User: The target is antibiotic biosynthesis monooxygenase from Actinomycetota.

Target sequence: MIIIHGWADIEPARRDEVAEAAVALEAKSLTEPGNIHYGLSWSVERPNRLCLIEVWTDAAAHHAHTEEANVRAFSQLAAASCVEPPTFERYEGQPTS

Starting minibinder: DPNVLVIPEATEANVDRVRDWIARVFGLEPYDVNVVLPDTSRARAGDVNWVLFDVYDRETGDTTYHVARIERLADGTFRIRPV

In silico complex, binder last:
């Protein structure tokens, strides 16, 4: 499985706009071939930190997701809304149970 | 400065120029690079935003994630440089 973990600190004035777009991104991404999980959330202690967790069956499924027009549109909004550079990390793994 | 690119607009019309600059500066093949420019429709002079780019390795399936800095200048153009 492929796991994507990331976070972005969102400018407070854009938080609601980003949240609305994040709801739509999550809903669509959960329908895509090879998606196991797609979750966007706010950090408990950093209320403007948007957190992302993605789980995909394989690298091809994840790559196909990255080519979707809605992902590009969300990324353009997020890139304009971050107070610092966003962070993304890619892992390979399996659930142990 | 070879580590700086100036473009007239941060729009899809200039994405290929940004991709070619990234490929040259970071030593990458251009077609392996996917570039996302920020939505600068509300950017003002001095605003700093981020160019997101990822690099896909077709042999391994690996993706790496990267960022460059983009700033709107007083003359309305945009300056891109490494973080």
């Amino acid at each position: 499985m492929i796991i994507i973990h990331g976070w972005a600190d969102i400018e407070p004035a854009r938080r609601d706009e980003v949240a609305e777009a994040a709801v739509a991104l999550e809903a669509k991404s959960l329908t895509e071939p090879g998606n196991i999980h797609y979750g966007l959330s706010w950090s408990v202690e950093r209320p403007n930190r948007l957190c992302l967790i993605e789980v995909w069956t394989d690298a091809a499924a994840h790559h196909a997701h990255t080519e979707e027009a809605n992902v590009r549109a969300f990324s353009q909004l997020a890139a304009a809304s971050c107070v610092e550079p966003p962070t993304f990390e890619r892992y390979e793994g399996q659930p142990t149970s | 400065d070879p580590n700086v690119l100036v473009i007239p607009e941060a729009t899809e019309a200039n994405v290929d120029r940004v991709r070619d600059w990234i490929a040259r500066v970071f030593g990458l093949e251009p077609y392996d690079v996917n570039v996302v420019l920020p939505d600068t429709s509300r950017a003002r002079a001095g605003d700093v935003n981020w160019v997101l780019f990822d690099v896909y390795d077709r042999e391994t399936g690996d993706t790496t994630y990267h960022v460059a800095r983009i700033e709107r200048l007083a003359d309305g153009t945009f300056r891109i440089r490494p973080v």

All structures and binding effects here are predicted by computer, not measured.

The first trial changes binder valine 83 to glutamine, in a loop that grazes target Pro85. What would you expect that to do to binding, if anything?

Expert: Probably nothing. Gln83 also just brushes Pro85, so the position seems too peripheral for this edit to matter. Binder Asn34 gains a hydrogen bond to target Arg72 without evident benefit. The starting design remains the parent sequence, the best so far and the basis for the next edit.

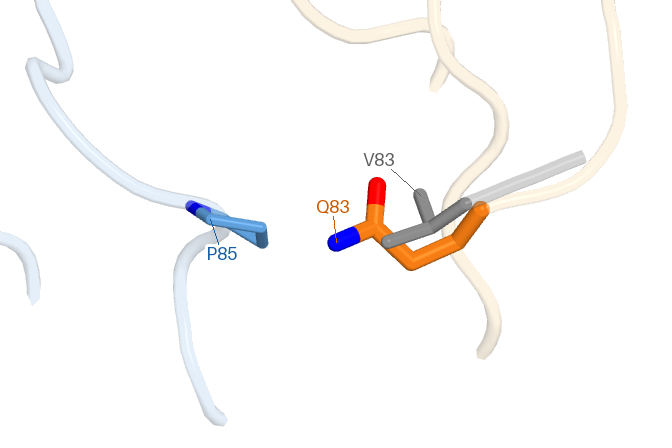
Valine 83 to glutamine beside target Pro85, with the old side chain gray, the new one orange and target residues blue. Dashes in these pictures mark polar contacts in a single prediction; a bond that most other predictions lack is treated as absent in the text.

User: Binder Pro38, in a loop, rests against target Ala79 and Ala80. Report the expected outcome of proline 38 to phenylalanine.

Expert: Likely severely impaired relative to the parent sequence. No reliable binding pose emerges, and the edit is dropped. The aromatic ring may be too bulky against this target helix, or the loop may need proline's rigidity.

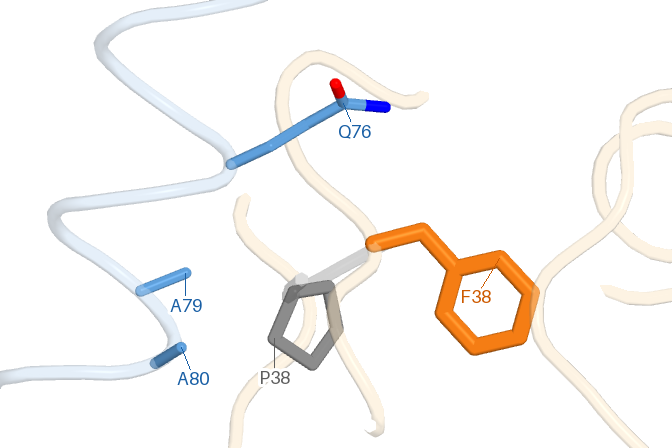
Proline 38 to phenylalanine, overlaid on the earlier pose, with target Gln76, Ala79 and Ala80.

User: Is proline 38 to alanine, facing the same target alanines, an upgrade?

Expert: No, a large predicted downgrade, again without a dependable pose. Since a small side chain also fails, bulk alone is an unlikely explanation. Proline's ring probably supplies both a snug fit and backbone restraint, and it stays.

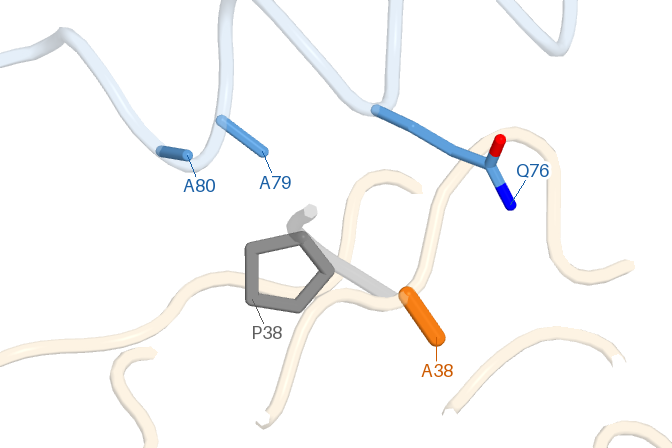
Proline 38 to alanine, overlaid on the earlier pose, with target Gln76, Ala79 and Ala80.

User: Binder Asp62, in the fourth strand, forms a salt bridge with target Arg90 but lies near the like-charged Glu92. What would aspartate 62 to phenylalanine do to binding?

Expert: Probably nothing, so it is not adopted. Phe62 lies against target Ala59, Arg90 and Glu92. The added packing and relief from repulsion may offset the lost salt bridge.

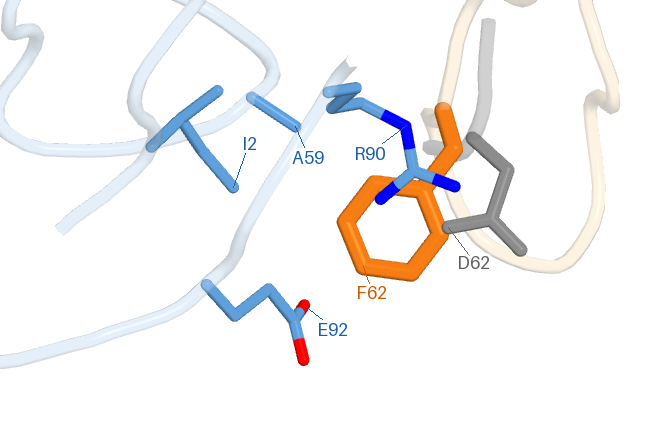
Aspartate 62 to phenylalanine, with target Ile2, Ala59, Arg90 and Glu92.

User: Binder Val36, in the second strand, contacts target Ser75 and Gln76. How should valine 36 to leucine compare with the parent sequence?

Expert: Binding is likely impaired, so valine stays. Leu36 leans on target Arg72 instead. Despite some new contacts elsewhere, binder Glu12 loses its links to Arg72 and Gln76, and binder Val35 loses its backbone hydrogen bond to Arg72. Leucine's longer reach may disturb this polar network.

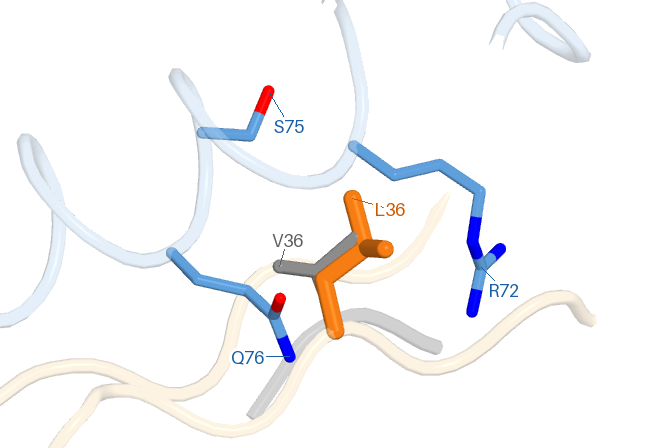
Valine 36 to leucine, with target Arg72, Ser75 and Gln76.

User: Binder Gly61, in the fourth strand, hydrogen-bonds to target Arg90 through its backbone. Is glycine 61 to leucine an upgrade?

Expert: Yes, a predicted upgrade, and it enters the parent sequence. Leu61 trades that bond for packing against target Ala59 and Ala60, while binder Asp62 no longer sits close to target Glu92. Covering the two nonpolar alanines plausibly explains the gain.

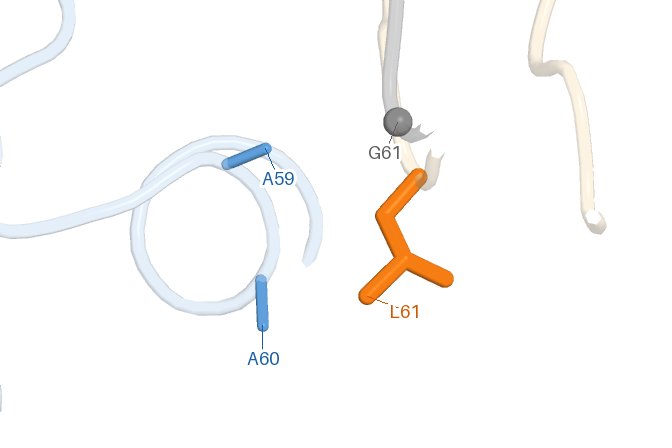
Glycine 61 to leucine, with target Ala59 and Ala60.

User: Binder Arg42 pairs with target Glu17 near Arg14, binder Leu52 contacts target Ala79 and Pro86, and binder Tyr65 contacts target Ile4 and Phe88. What would you expect from arginine 42 to glutamate, leucine 52 to arginine and tyrosine 65 to aspartate together?

Expert: They probably weaken binding greatly. No convincing complex is modelled, and all are discarded. Reversing a charge while putting others on nonpolar surfaces could be costly, but no single edit can be blamed.

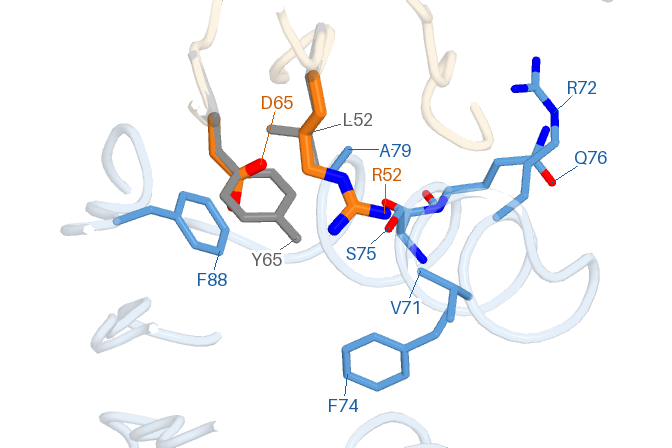
Tyrosine 65 to aspartate and leucine 52 to arginine, overlaid on the earlier pose, with target residues including Ser75, Ala79 and Phe88.

User: Report the expected outcome of leucine 52 to valine, where the binder's third strand meets target Ala79 and Pro86.

Expert: Likely impaired, so leucine remains. Val52 only skims target Ala79, Pro86 and Phe88. It is still hydrophobic, but apparently too short to fill the space.

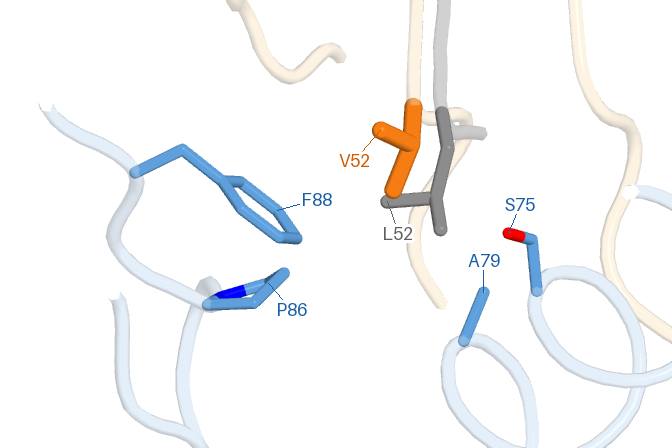
Leucine 52 to valine, with target Ser75, Ala79, Pro86 and Phe88.

User: Binder Leu37 and Val83 graze target Gln76 and Pro85 respectively, while binder Pro38 sits on target Ala79 and Ala80. Is combining leucine 37 to isoleucine, proline 38 to leucine and valine 83 to alanine an upgrade?

Expert: No, a large predicted downgrade, and none is kept. The binder cannot be placed reliably. Losing Pro38 is the likeliest cause given its earlier replacements, though the other edits may contribute.

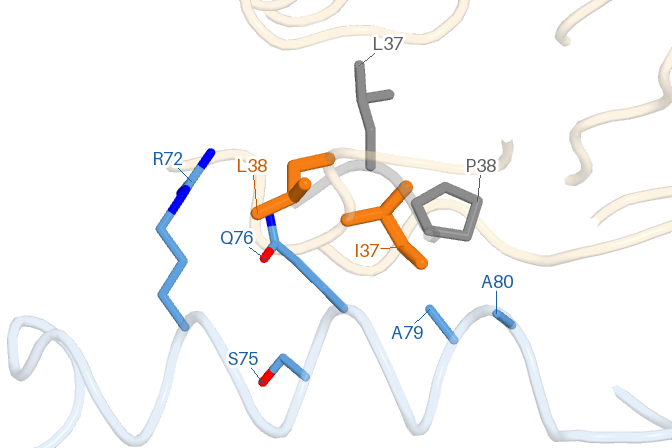
Proline 38 to leucine and leucine 37 to isoleucine, overlaid on the earlier pose, with target residues including Gln76, Ala79 and Ala80.

User: Binder Glu12 bonds with target Arg72 and Gln76, binder Val36 contacts target Ser75 and Gln76, and binder Val67 covers target Pro85 and Pro86. What would glutamate 12 to asparagine, valine 36 to histidine and valine 67 to isoleucine do together?

Expert: Probably weaken binding sharply, so the parent sequence stands. Neutral Asn12 loses the Arg72 salt bridge and scarcely reaches Gln76. His36 meets Arg72 and Ser75, and Ile67 retains both prolines. Binder Asp39 and Asn49 also lose their hydrogen bonds to target Gln76 and Ala80. The grip along this helix seems to loosen, though the edits' effects cannot be separated.

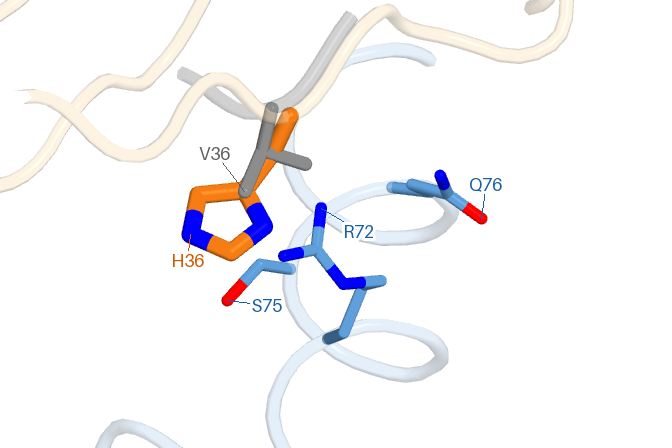
Valine 36 to histidine, with target Arg72, Ser75 and Gln76.

User: Binder Thr63, in the fourth strand, lightly touches target Arg90. Report the expected outcome of threonine 63 to tryptophan.

Expert: Likely impaired, and it is dropped. Trp63 packs against target His63 and hydrogen-bonds to it, while binder Tyr56 loses contact with that histidine. The large ring may crowd the site, but the contacts alone do not explain the decline.

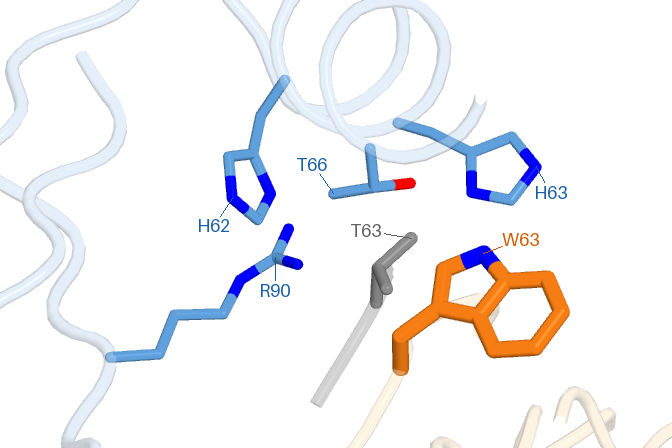
Threonine 63 to tryptophan, with target His62, His63, Thr66 and Arg90.

User: Binder Leu61 covers target Ala59 and Ala60. Is leucine 61 to glutamine an upgrade?

Expert: No, a predicted downgrade, so leucine stays. Gln61 makes no lasting target contact, and binder Asp62 is again near target Glu92. Glutamine is similar in size but polar, suggesting that this patch rewards a nonpolar surface.

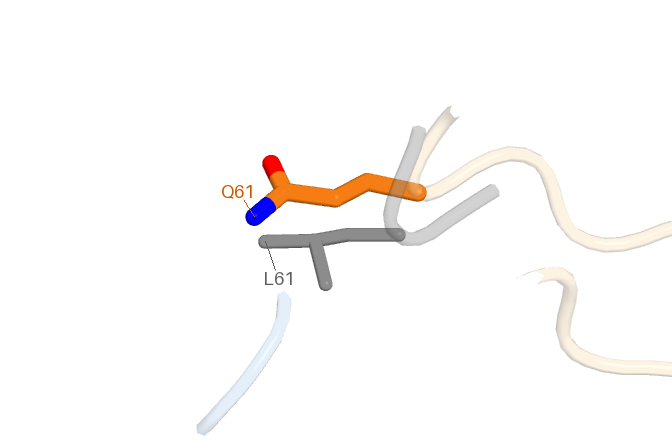
Leucine 61 to glutamine, with the old binder overlaid on the new pose and no target residue near enough to draw.

User: At those same target alanines, what would leucine 61 to tyrosine do to binding?

Expert: Probably nothing. Tyr61 covers both and also reaches target His63. Its ring seems to serve about as well as leucine, which remains in the parent sequence.

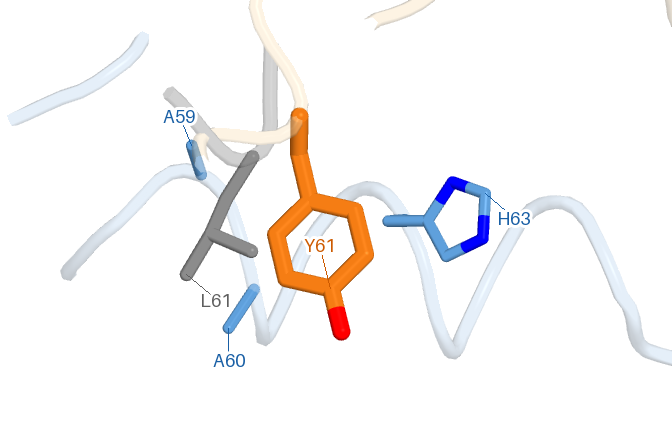
Leucine 61 to tyrosine, with target Ala59, Ala60 and His63.

User: Report the expected outcome of proline 38 to threonine, leucine 52 to methionine and leucine 61 to tryptophan together. On the target, the first position contacts Ala79 and Ala80, the second Ala79 and Pro86, and the third Ala59 and Ala60.

Expert: Likely heavily impaired, with no trustworthy pose, so none carries forward. Removing Pro38 could be enough to explain this, which leaves the individual merits of Met52 and Trp61 unknown.

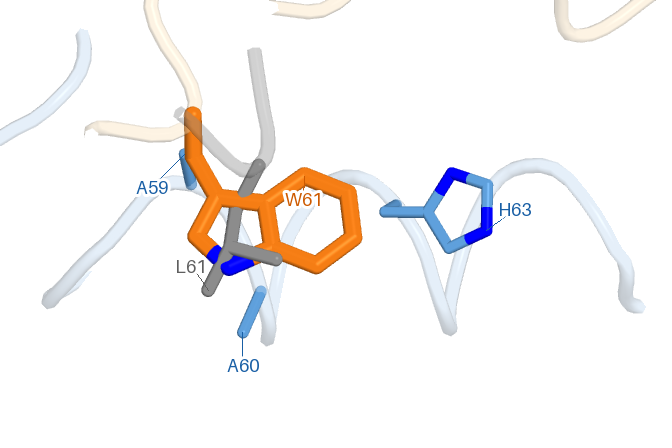
Leucine 61 to tryptophan, with target Ala59, Ala60 and His63.

User: Binder Glu12 bonds with target Arg72 and Gln76, binder Tyr65 meets target Ile4 and Phe88, and binder Val67 meets target Pro85 and Pro86. Is combining glutamate 12 to lysine, tyrosine 65 to tryptophan and valine 67 to leucine an upgrade?

Expert: No, a steep predicted downgrade, and the set is discarded. The binder's placement is uncertain. Lysine may repel Arg72, and the larger side chains may fit poorly, but neither effect is isolated.

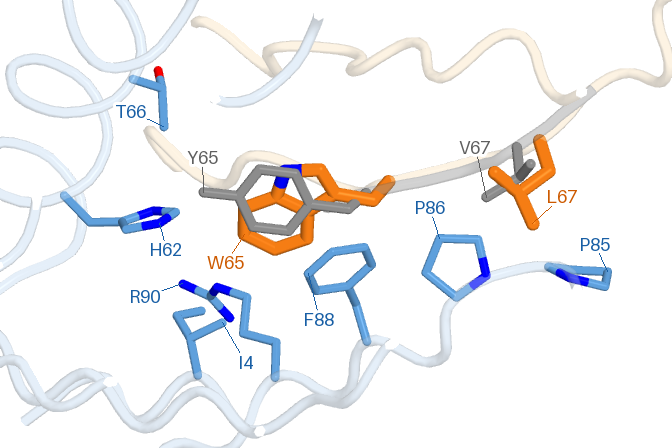
Tyrosine 65 to tryptophan and valine 67 to leucine, with target residues including Ile4, Pro85, Pro86 and Phe88.

User: Binder Arg42, in a loop, forms a salt bridge with target Glu17 but sits near the positive Arg14. What would arginine 42 to glutamate do alone?

Expert: Probably weaken binding greatly, so arginine stays. Glu42 finds no stable partner. Binder Glu12 and Asp39 lose hydrogen bonds to target Gln76, and binder Asn49 loses packing against target Ala80. Pairing with Glu17, which glutamate would repel, appears to matter more than avoiding Arg14.

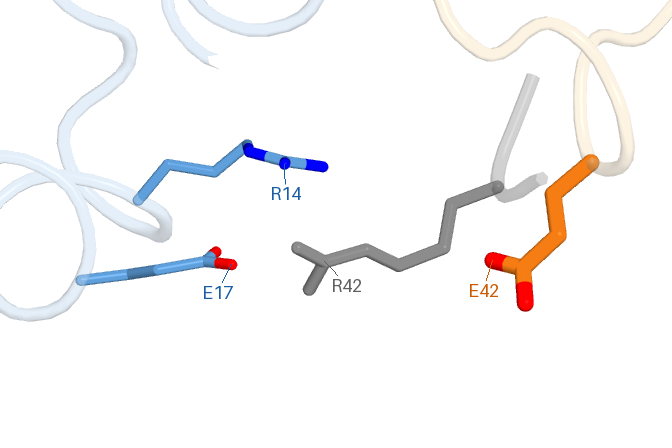
Arginine 42 to glutamate, with target Arg14 and Glu17.

User: Binder Tyr56, in the third strand, lies against target His63. Report the expected outcome of tyrosine 56 to alanine.

Expert: Likely improved, and the edit joins the parent sequence. Ala56 hardly reaches His63, and binder Leu52 loses contact with target Pro86. However, binder Thr64 now packs against target Arg90, and binder Tyr65 hydrogen-bonds to target Glu54. Removing the ring may let the fourth strand settle more favorably.

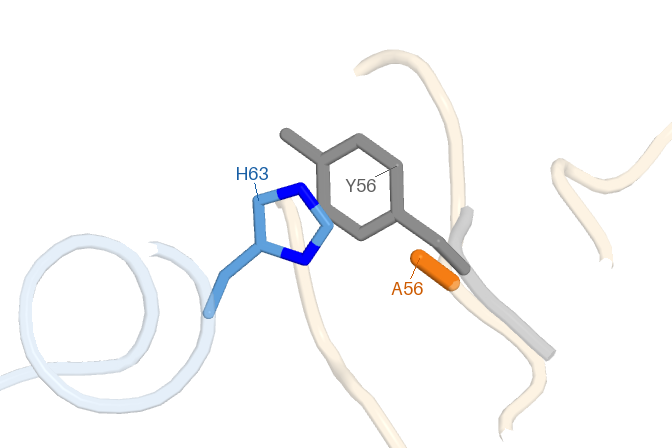
Tyrosine 56 to alanine, with target His63.

User: Binder Val15, in the first helix, brushes target Arg72. Is valine 15 to aspartate an upgrade?

Expert: No, a predicted downgrade, so valine remains. Asp15 forms a salt bridge with Arg72, and binder Leu52 regains target Pro86. But binder Val36 loses its packing against Arg72, and binder Tyr65 loses its bond to target Glu54. The new charge may draw the arginine out of a more useful position.

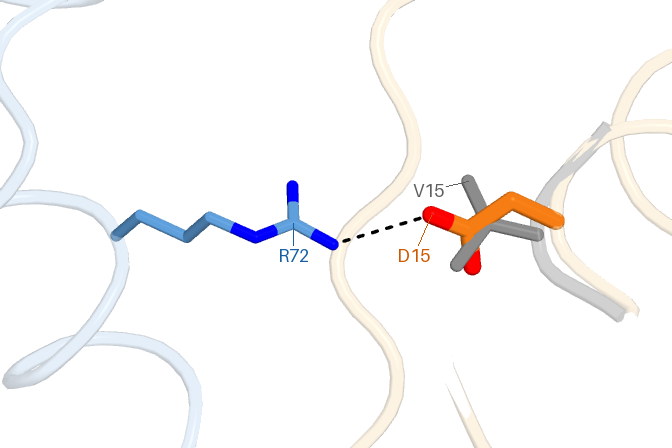
Valine 15 to aspartate, with target Arg72.

User: Binder Phe26, in the first helix, has no persistent target contact. Binder Val36 now contacts target Arg72, Ser75 and Gln76. Binder Tyr65 packs against target Ile4, His62, Thr66 and Phe88, and hydrogen-bonds to Glu54 and His62. What would you expect from phenylalanine 26 to tyrosine, valine 36 to isoleucine and tyrosine 65 to glutamine together?

Expert: They probably strengthen binding, and all three are kept. Tyr26 stays off the interface, Ile36 retains valine's partners, and Gln65 keeps only Phe88. Binder Leu37 gains a backbone hydrogen bond to target Gln76, and binder Trp50 gains packing against target Ala79. Isoleucine may add surface while preserving valine's branching near the backbone, which leucine lacks, but no edit can be credited alone.

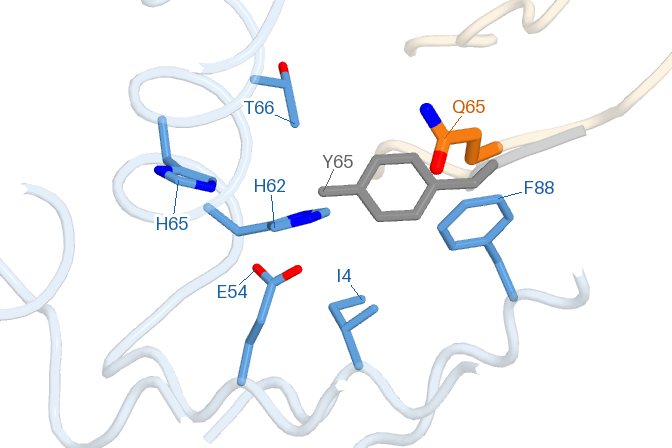
Tyrosine 65 to glutamine, with target residues including Ile4, Glu54, His62 and Phe88.

User: Which design comes out best overall?

Expert: The best predicted design is: DPNVLVIPEATEANVDRVRDWIARVYGLEPYDVNVILPDTSRARAGDVNWVLFDVADRETLDTTQHVARIERLADGTFRIRPV

It carries phenylalanine 26 to tyrosine, valine 36 to isoleucine, tyrosine 56 to alanine, glycine 61 to leucine and tyrosine 65 to glutamine. It is predicted to be far better than the starting design, with a confidently modelled interface.

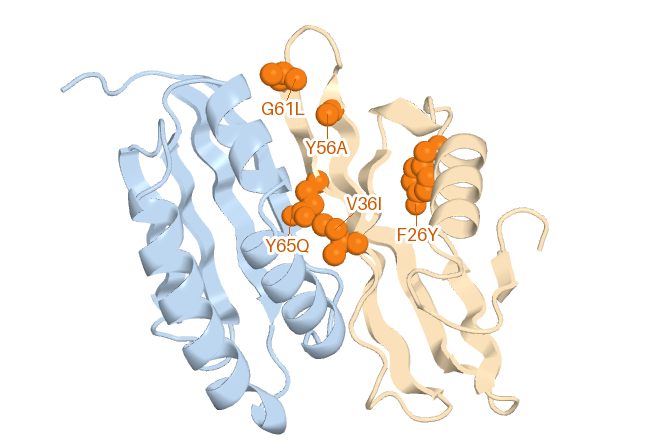
The final complex, with the target pale blue, the binder pale orange and side chains that differ from the start as orange spheres.

User: What does this target want from a binder?

Expert: The predictions favor a close fit along the target helix from Arg72 to Ala80 and the loop that follows. On the binder, that means proline at 38, a beta-branched residue such as isoleucine at 36, leucine's reach at 52 and probably glutamate at 12. Binder Trp50 and Val67 cover the target loop around Pro85, while binder Val35, Leu37, Asp39, Asn49 and Trp50 supply hydrogen bonds involving backbone atoms, though no trial isolates their roles.

On either side, the predictions favor arginine at binder position 42 for target Glu17, and leucine or tyrosine at 61 for the patch around target Ala60. A small residue suits position 56, and position 65 need not be aromatic.

They disfavor replacing Pro38, reversing the charge at 42, shortening Leu52, and placing leucine at 36, glutamine at 61, tryptophan at 63 or aspartate at 15. Those last two suggest avoiding a new hydrogen bond or salt bridge that comes at the expense of the surrounding fit.